# Editing a minibinder against a Halomonas GreA/GreB elongation factor

The target was a GreA/GreB family elongation factor from an unclassified Halomonas, possibly a single domain of it.

Target sequence: MEKIEELAAGAGGDPSVASIDRMIRIVDLSTGERRTYTLTEPGKANPRRGLVSIFSPLGAALLSSKVGEVVKVVMMGFEKEVRIIEVQ

Starting 94-residue minibinder: SVPIENVSLEDMKEASIAHIKEESKELKELIKELKKQGYDFSDLAKRVEEKEKQLVEEVKNAKTNNQVWDLLVELALFVINALAEIVKEIKKRQ

All structures and outcomes here were computed, and none was confirmed by experiment.

The binder's third helix lay across the target, with W69 against target M75 and F78, and L77 and I80 near the target's S53 to S56 stretch. Its N-terminal loop made backbone hydrogen bonds with target G77 and E79, while its first helix touched target M76 and F78. Each round was compared with the baseline, the best design up to that point.

## Round 1: D to Y at position 70

Changing D to Y at position 70, in the third helix, was disfavored by the calculation. The aspartate had formed a salt bridge with target R35. Tyrosine hydrogen-bonded to target D28 and R35, but these neutral bonds apparently did not replace the charge pair. D70 stayed.

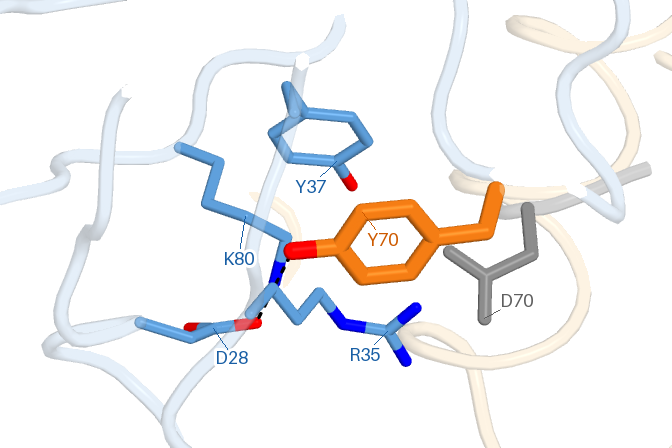
Binder D to Y at position 70 near target D28, R35 and K80, with the old side chain gray, the new one orange and target residues blue. Each close-up shows one of several predicted models, with close polar atoms joined by dashes; some don't hold up in repeat predictions, and the text doesn't count them.

## Round 2: A to L at position 84

A to L at position 84 made no appreciable difference. Alanine had only grazed target P42 and G43. Leucine rested against P42, but binder I80 lost that proline and binder N81 lost target G43, so the changes may have cancelled. The edit was dropped.

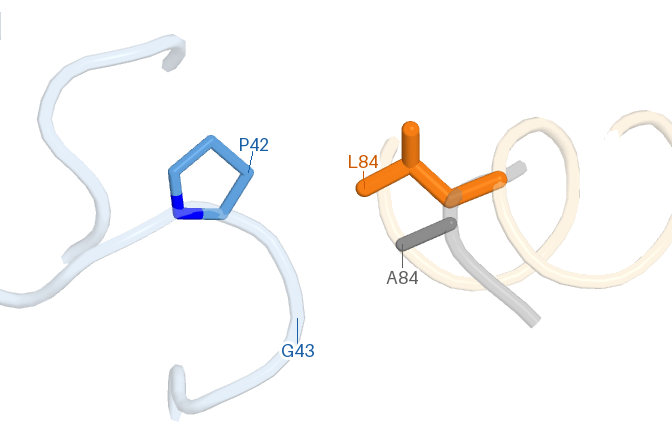
A to L at position 84, beside target P42 and G43.

## Round 3: V to D at position 2, I to L at position 80

The calculation disfavored V to D at position 2 combined with I to L at position 80. The N-terminal backbone bonds survived. Leucine kept target F55 and S56 but lost P42 and S53. Either that loss or the new charge near target E79 could have been responsible, and neither edit was kept.

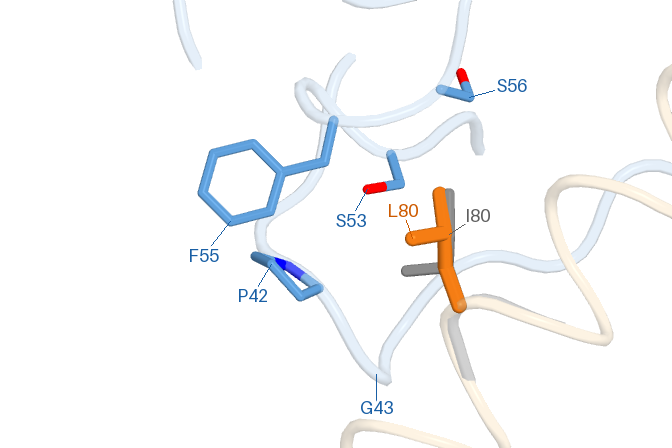
I to L at position 80, with target P42, S53, F55 and S56.

## Round 4: H to N at position 19, I to V at position 80

H to N at position 19 with I to V at position 80 was favored by the calculation. In the first helix, asparagine kept histidine's contact with target M76 and added a hydrogen bond to its backbone. Valine gave up target P42 and S53 just as leucine had, so that loss alone probably did not explain round 3. Both edits entered the baseline, their contributions unseparated.

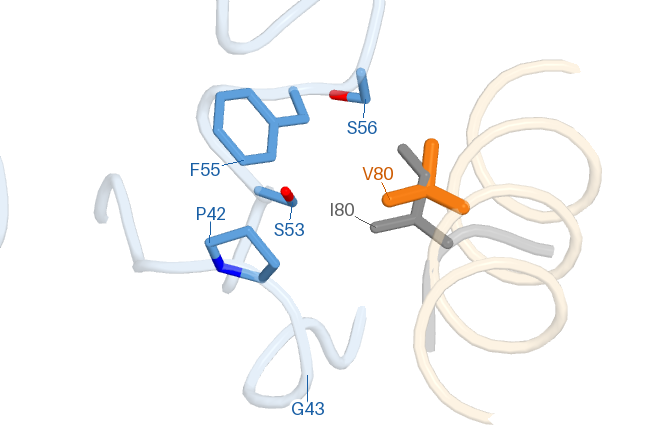
I to V at position 80, with target P42, S53, F55 and S56.

## Round 5: A to R at position 15, V to T at position 80

The calculation favored A to R at position 15 together with V to T at position 80. Arginine touched target F78, as alanine had, and threonine retained target F55 and S56. A longer side chain might cover the F78 ring better, and a hydroxyl might suit the neighboring serine, but the contacts did not settle the cause. Both were carried forward.

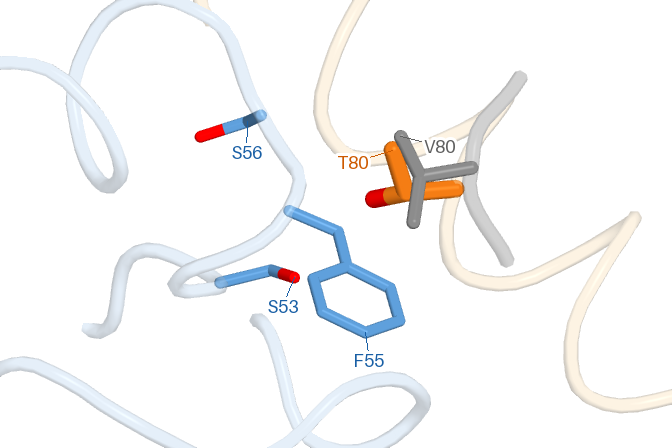
V to T at position 80, near target S53, F55 and S56.

## Round 6: L to N at position 77

On its own, L to N at position 77 was favored by the calculation. Asparagine preserved leucine's contacts with target A45, P47 and V52, while adding hydrogen bonds to target S56 and the backbone of S53. A compact amide seemed to satisfy polar groups that leucine could only cover. Binder E58 also regained a salt bridge with target R48. N77 joined the baseline.

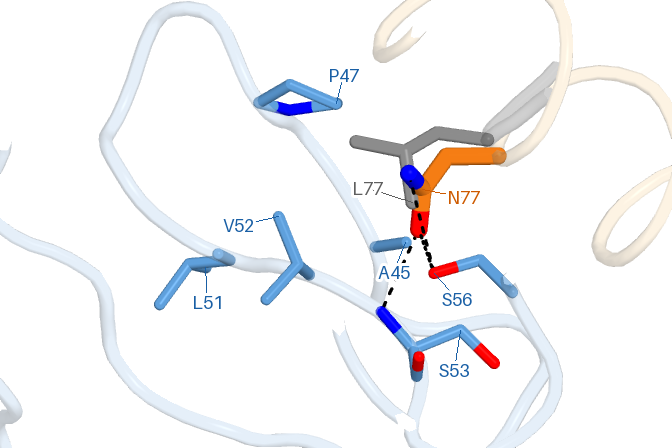
L to N at position 77, among target A45, P47, V52, S53 and S56.

## Round 7: N to W at position 77

N to W at position 77 was strongly disfavored. Tryptophan lay along target A45, N46 and P47 and bonded to the A45 backbone, but lost V52 and both serine hydrogen bonds. The ring was probably too large for the space asparagine occupied, and N77 remained.

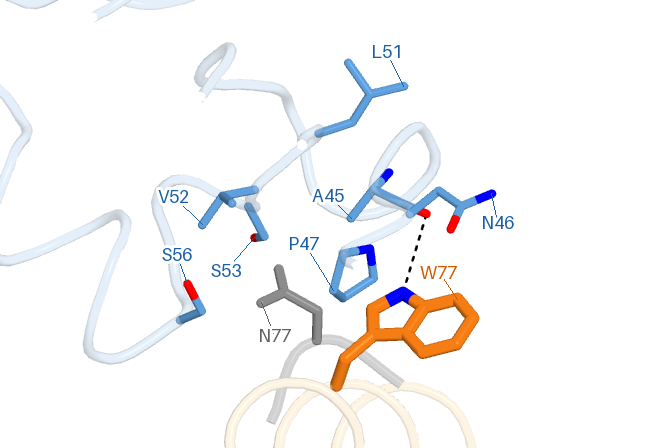
N to W at position 77, with target A45, N46, P47, S53 and S56.

## Round 8: W to F at position 69, V to Q at position 73

Pairing W to F at position 69 with V to Q at position 73 was heavily disfavored by the calculation. Phenylalanine reached the same target residues as tryptophan, though with a smaller ring. Glutamine lost target P47 and put a polar group against target L58 and M75. Either could have weakened this hydrophobic patch, and both were discarded.

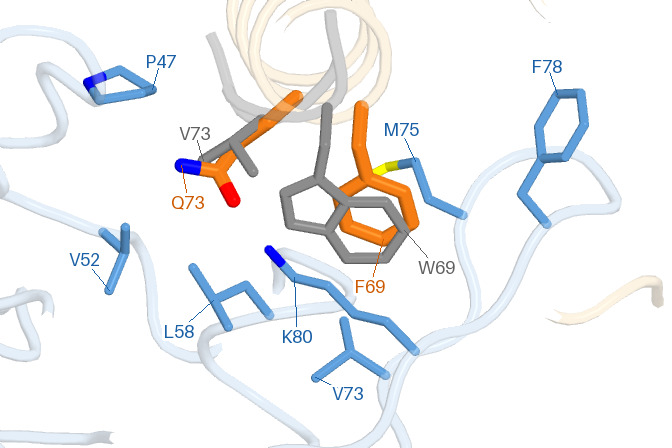
W to F at position 69 and V to Q at position 73, with target P47, L58, M75 and F78.

## Round 9: N to I at position 19

The calculation was indifferent to N to I at position 19. Isoleucine still touched target M76 but could not hydrogen-bond to its backbone. That bond therefore looked dispensable, or replaceable by nonpolar contact. The baseline kept N19.

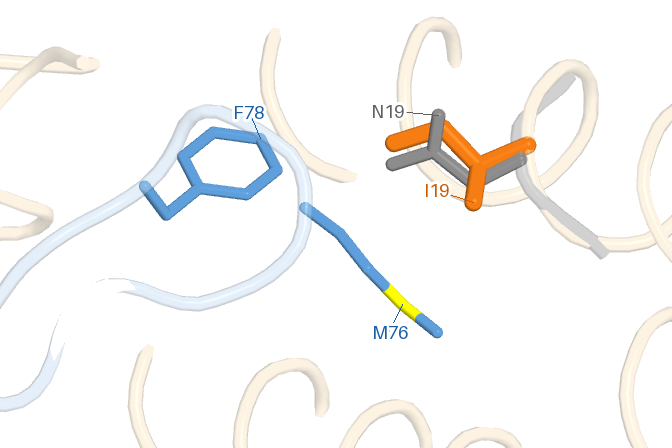
N to I at position 19, beside target M76 and F78.

## Round 10: W to F at position 69, V to G at position 73

W to F at position 69 with V to G at position 73 was sharply disfavored. Phenylalanine again kept tryptophan's partners, while glycine lost target P47 and L58 and scarcely reached M75. Glycine may have left a cavity and loosened the helix, although F69, shared with round 8, could also have contributed. The baseline stood.

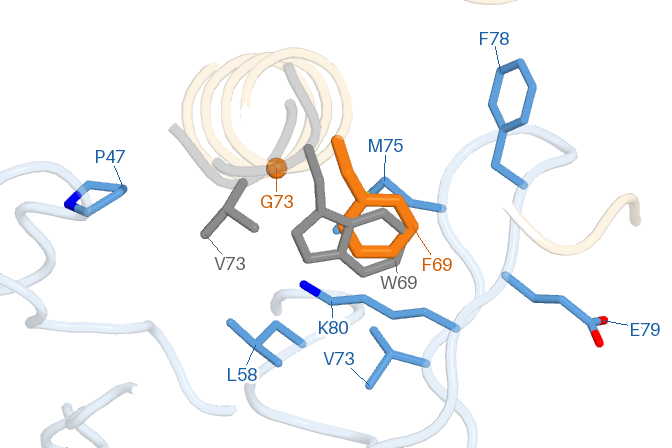
W to F at position 69 and V to G at position 73, with target P47, L58, M75 and F78.

## Round 11: I to L at position 4, E to G at position 5

I to L at position 4 plus E to G at position 5 was neither favored nor disfavored. Leucine preserved the loop's contacts with target F78 and K80 and its backbone bond to E79. Glycine lost glutamate's contact with target S30, which appeared to matter little. Neither edit was adopted.

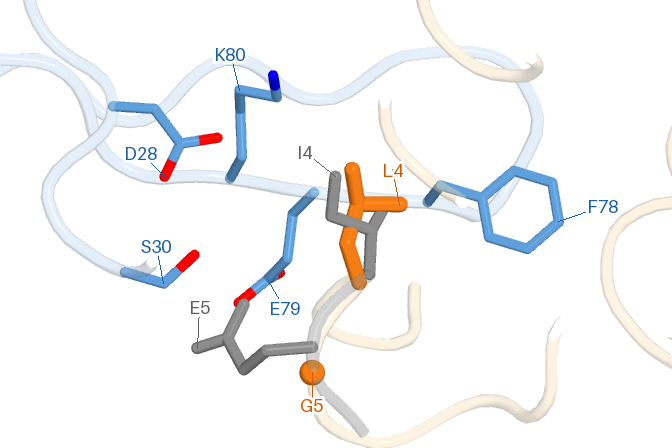
I to L at position 4 and E to G at position 5, with target S30, F78, E79 and K80.

## Round 12: R to T at position 15, W to Y at position 69

The calculation strongly disfavored R to T at position 15 alongside W to Y at position 69. Threonine still touched target F78. Tyrosine bonded to the backbone of target V73 but no longer nestled against that residue or E79. Reduced coverage by either smaller side chain was a plausible cause, so R15 and W69 stayed.

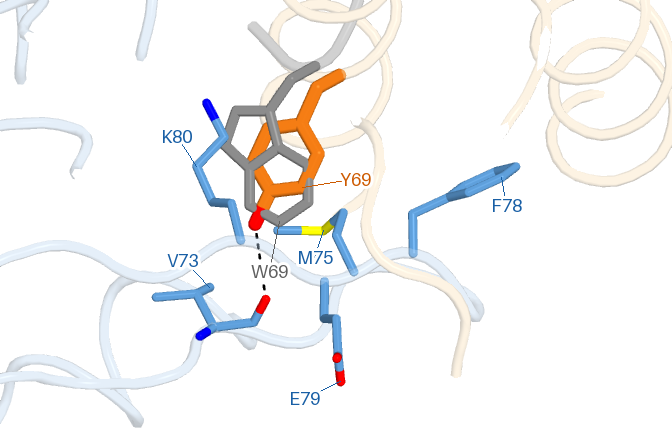
W to Y at position 69, with target V73, M75, F78, E79 and K80.

## Round 13: V to M at position 7, L to W at position 72

V to M at position 7 with L to W at position 72 was disfavored by a wide margin. Methionine reached target F78, which valine had only brushed, and tryptophan kept leucine's partners, target M75, M76 and F78. Binder S1, P3 and E5 each lost a contact, suggesting that added bulk shifted the N-terminal loop. Both edits were dropped.

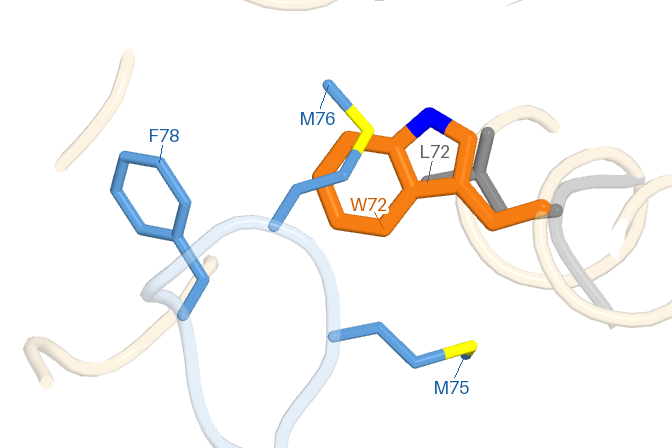
L to W at position 72, against target M75, M76 and F78.

## Round 14: V to I at position 2, T to I at position 80

V to I at position 2 and T to I at position 80 together left the outcome about level. Binder I2 kept the backbone bonds but lost target F78, while I80 held target F55 and traded S56 for P42. Threonine's hydroxyl thus seemed inessential, unless the edits offset each other. The baseline was unchanged.

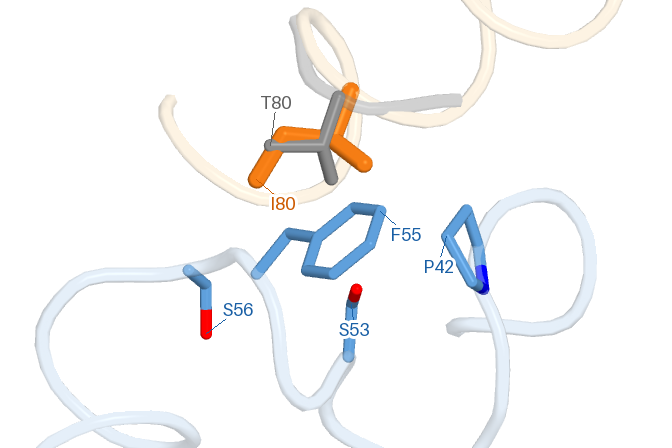
T to I at position 80, with target P42, F55 and S56.

## Round 15: A to L at position 76

A to L at position 76 was neutral in the calculation. Alanine had touched target P57, and leucine extended to target M75 and M76 too. Binder L72 meanwhile lost M76, so contact may simply have passed between neighbors. A76 was retained.

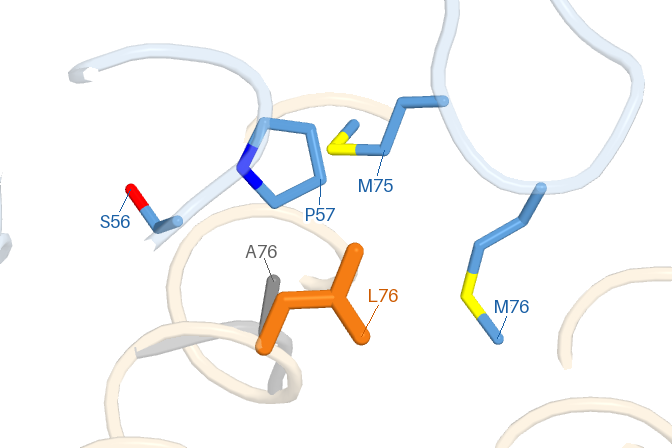
A to L at position 76, near target P57, M75 and M76.

## Round 16: I to L at position 4

Alone, I to L at position 4 had no clear effect. The contacts with target F78, E79 and K80 all persisted, suggesting that either hydrophobic isomer fitted this loop position. I4 stayed.

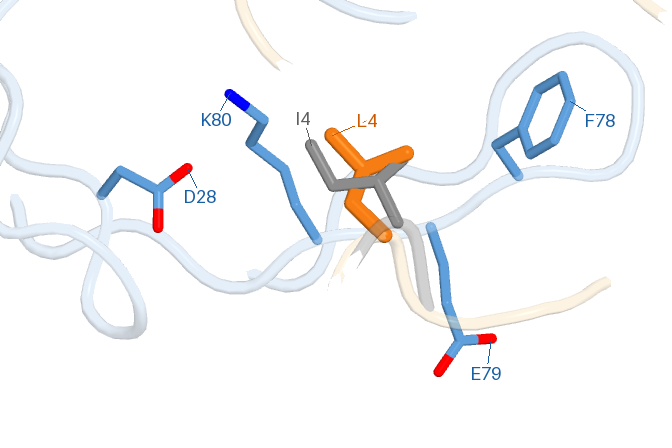
I to L at position 4, beside target F78, E79 and K80.

## Round 17: L to D at position 72, E to V at position 74

The calculation heavily disfavored L to D at position 72 with E to V at position 74. Aspartate lost target F78 and placed a charge against target M75 and M76. Valine touched target P47 and R48 but gave up glutamate's salt bridge to R48. Both changes looked chemically costly, and neither was kept.

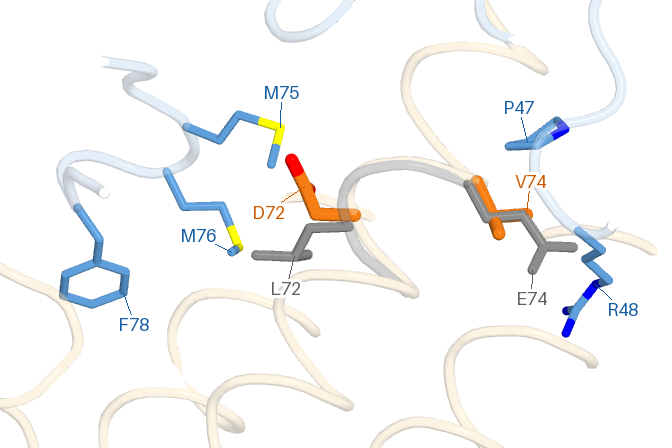
L to D at position 72 and E to V at position 74, with target P47, R48, M75, M76 and F78.

## The final design

The round 6 baseline was the best overall, strongly favored over the start and with a confidently predicted interface. It carried A to R at position 15, H to N at position 19, L to N at position 77 and I to T at position 80.

Final sequence: SVPIENVSLEDMKERSIANIKEESKELKELIKELKKQGYDFSDLAKRVEEKEKQLVEEVKNAKTNNQVWDLLVELANFVTNALAEIVKEIKKRQ

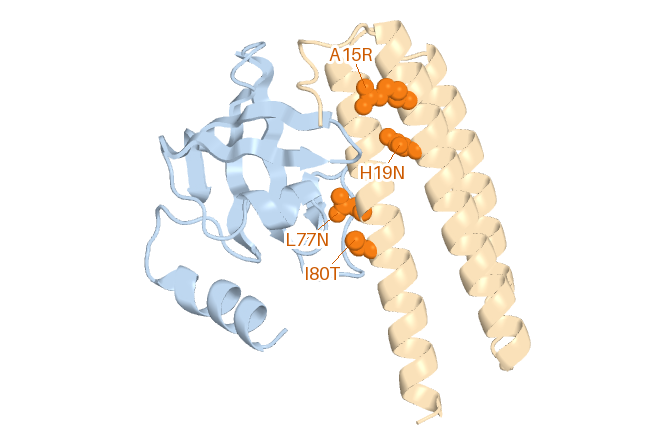
The final complex, with the target pale blue, the binder pale orange and side chains that differ from the start as orange spheres.

## What the target wants from a binder

The predictions favored a hydrophobic core of binder W69, L72 and V73 over target L58, M75, M76 and F78. Every variant that altered this core was strongly disfavored, though each carried two edits. The clearest single gain was a compact amide at binder position 77, bonding to target S53 and S56. Acidic side chains at binder position 70 and, less certainly, 74 suited target R35 and R48.

Binder position 80 accommodated the beta-branched I, V and T against target F55, and R15 beside target F78 arrived in a favored pair. The N-terminal backbone bonds to target G77 and E79 persisted throughout, while binder positions 4 and 19 tolerated some substitution.

The predictions argued against a bulky ring at binder position 77, replacing the charge at 70, and shrinking, enlarging or adding polarity to the core. Larger hydrophobic side chains at 76 and 84 brought no predicted gain in binding.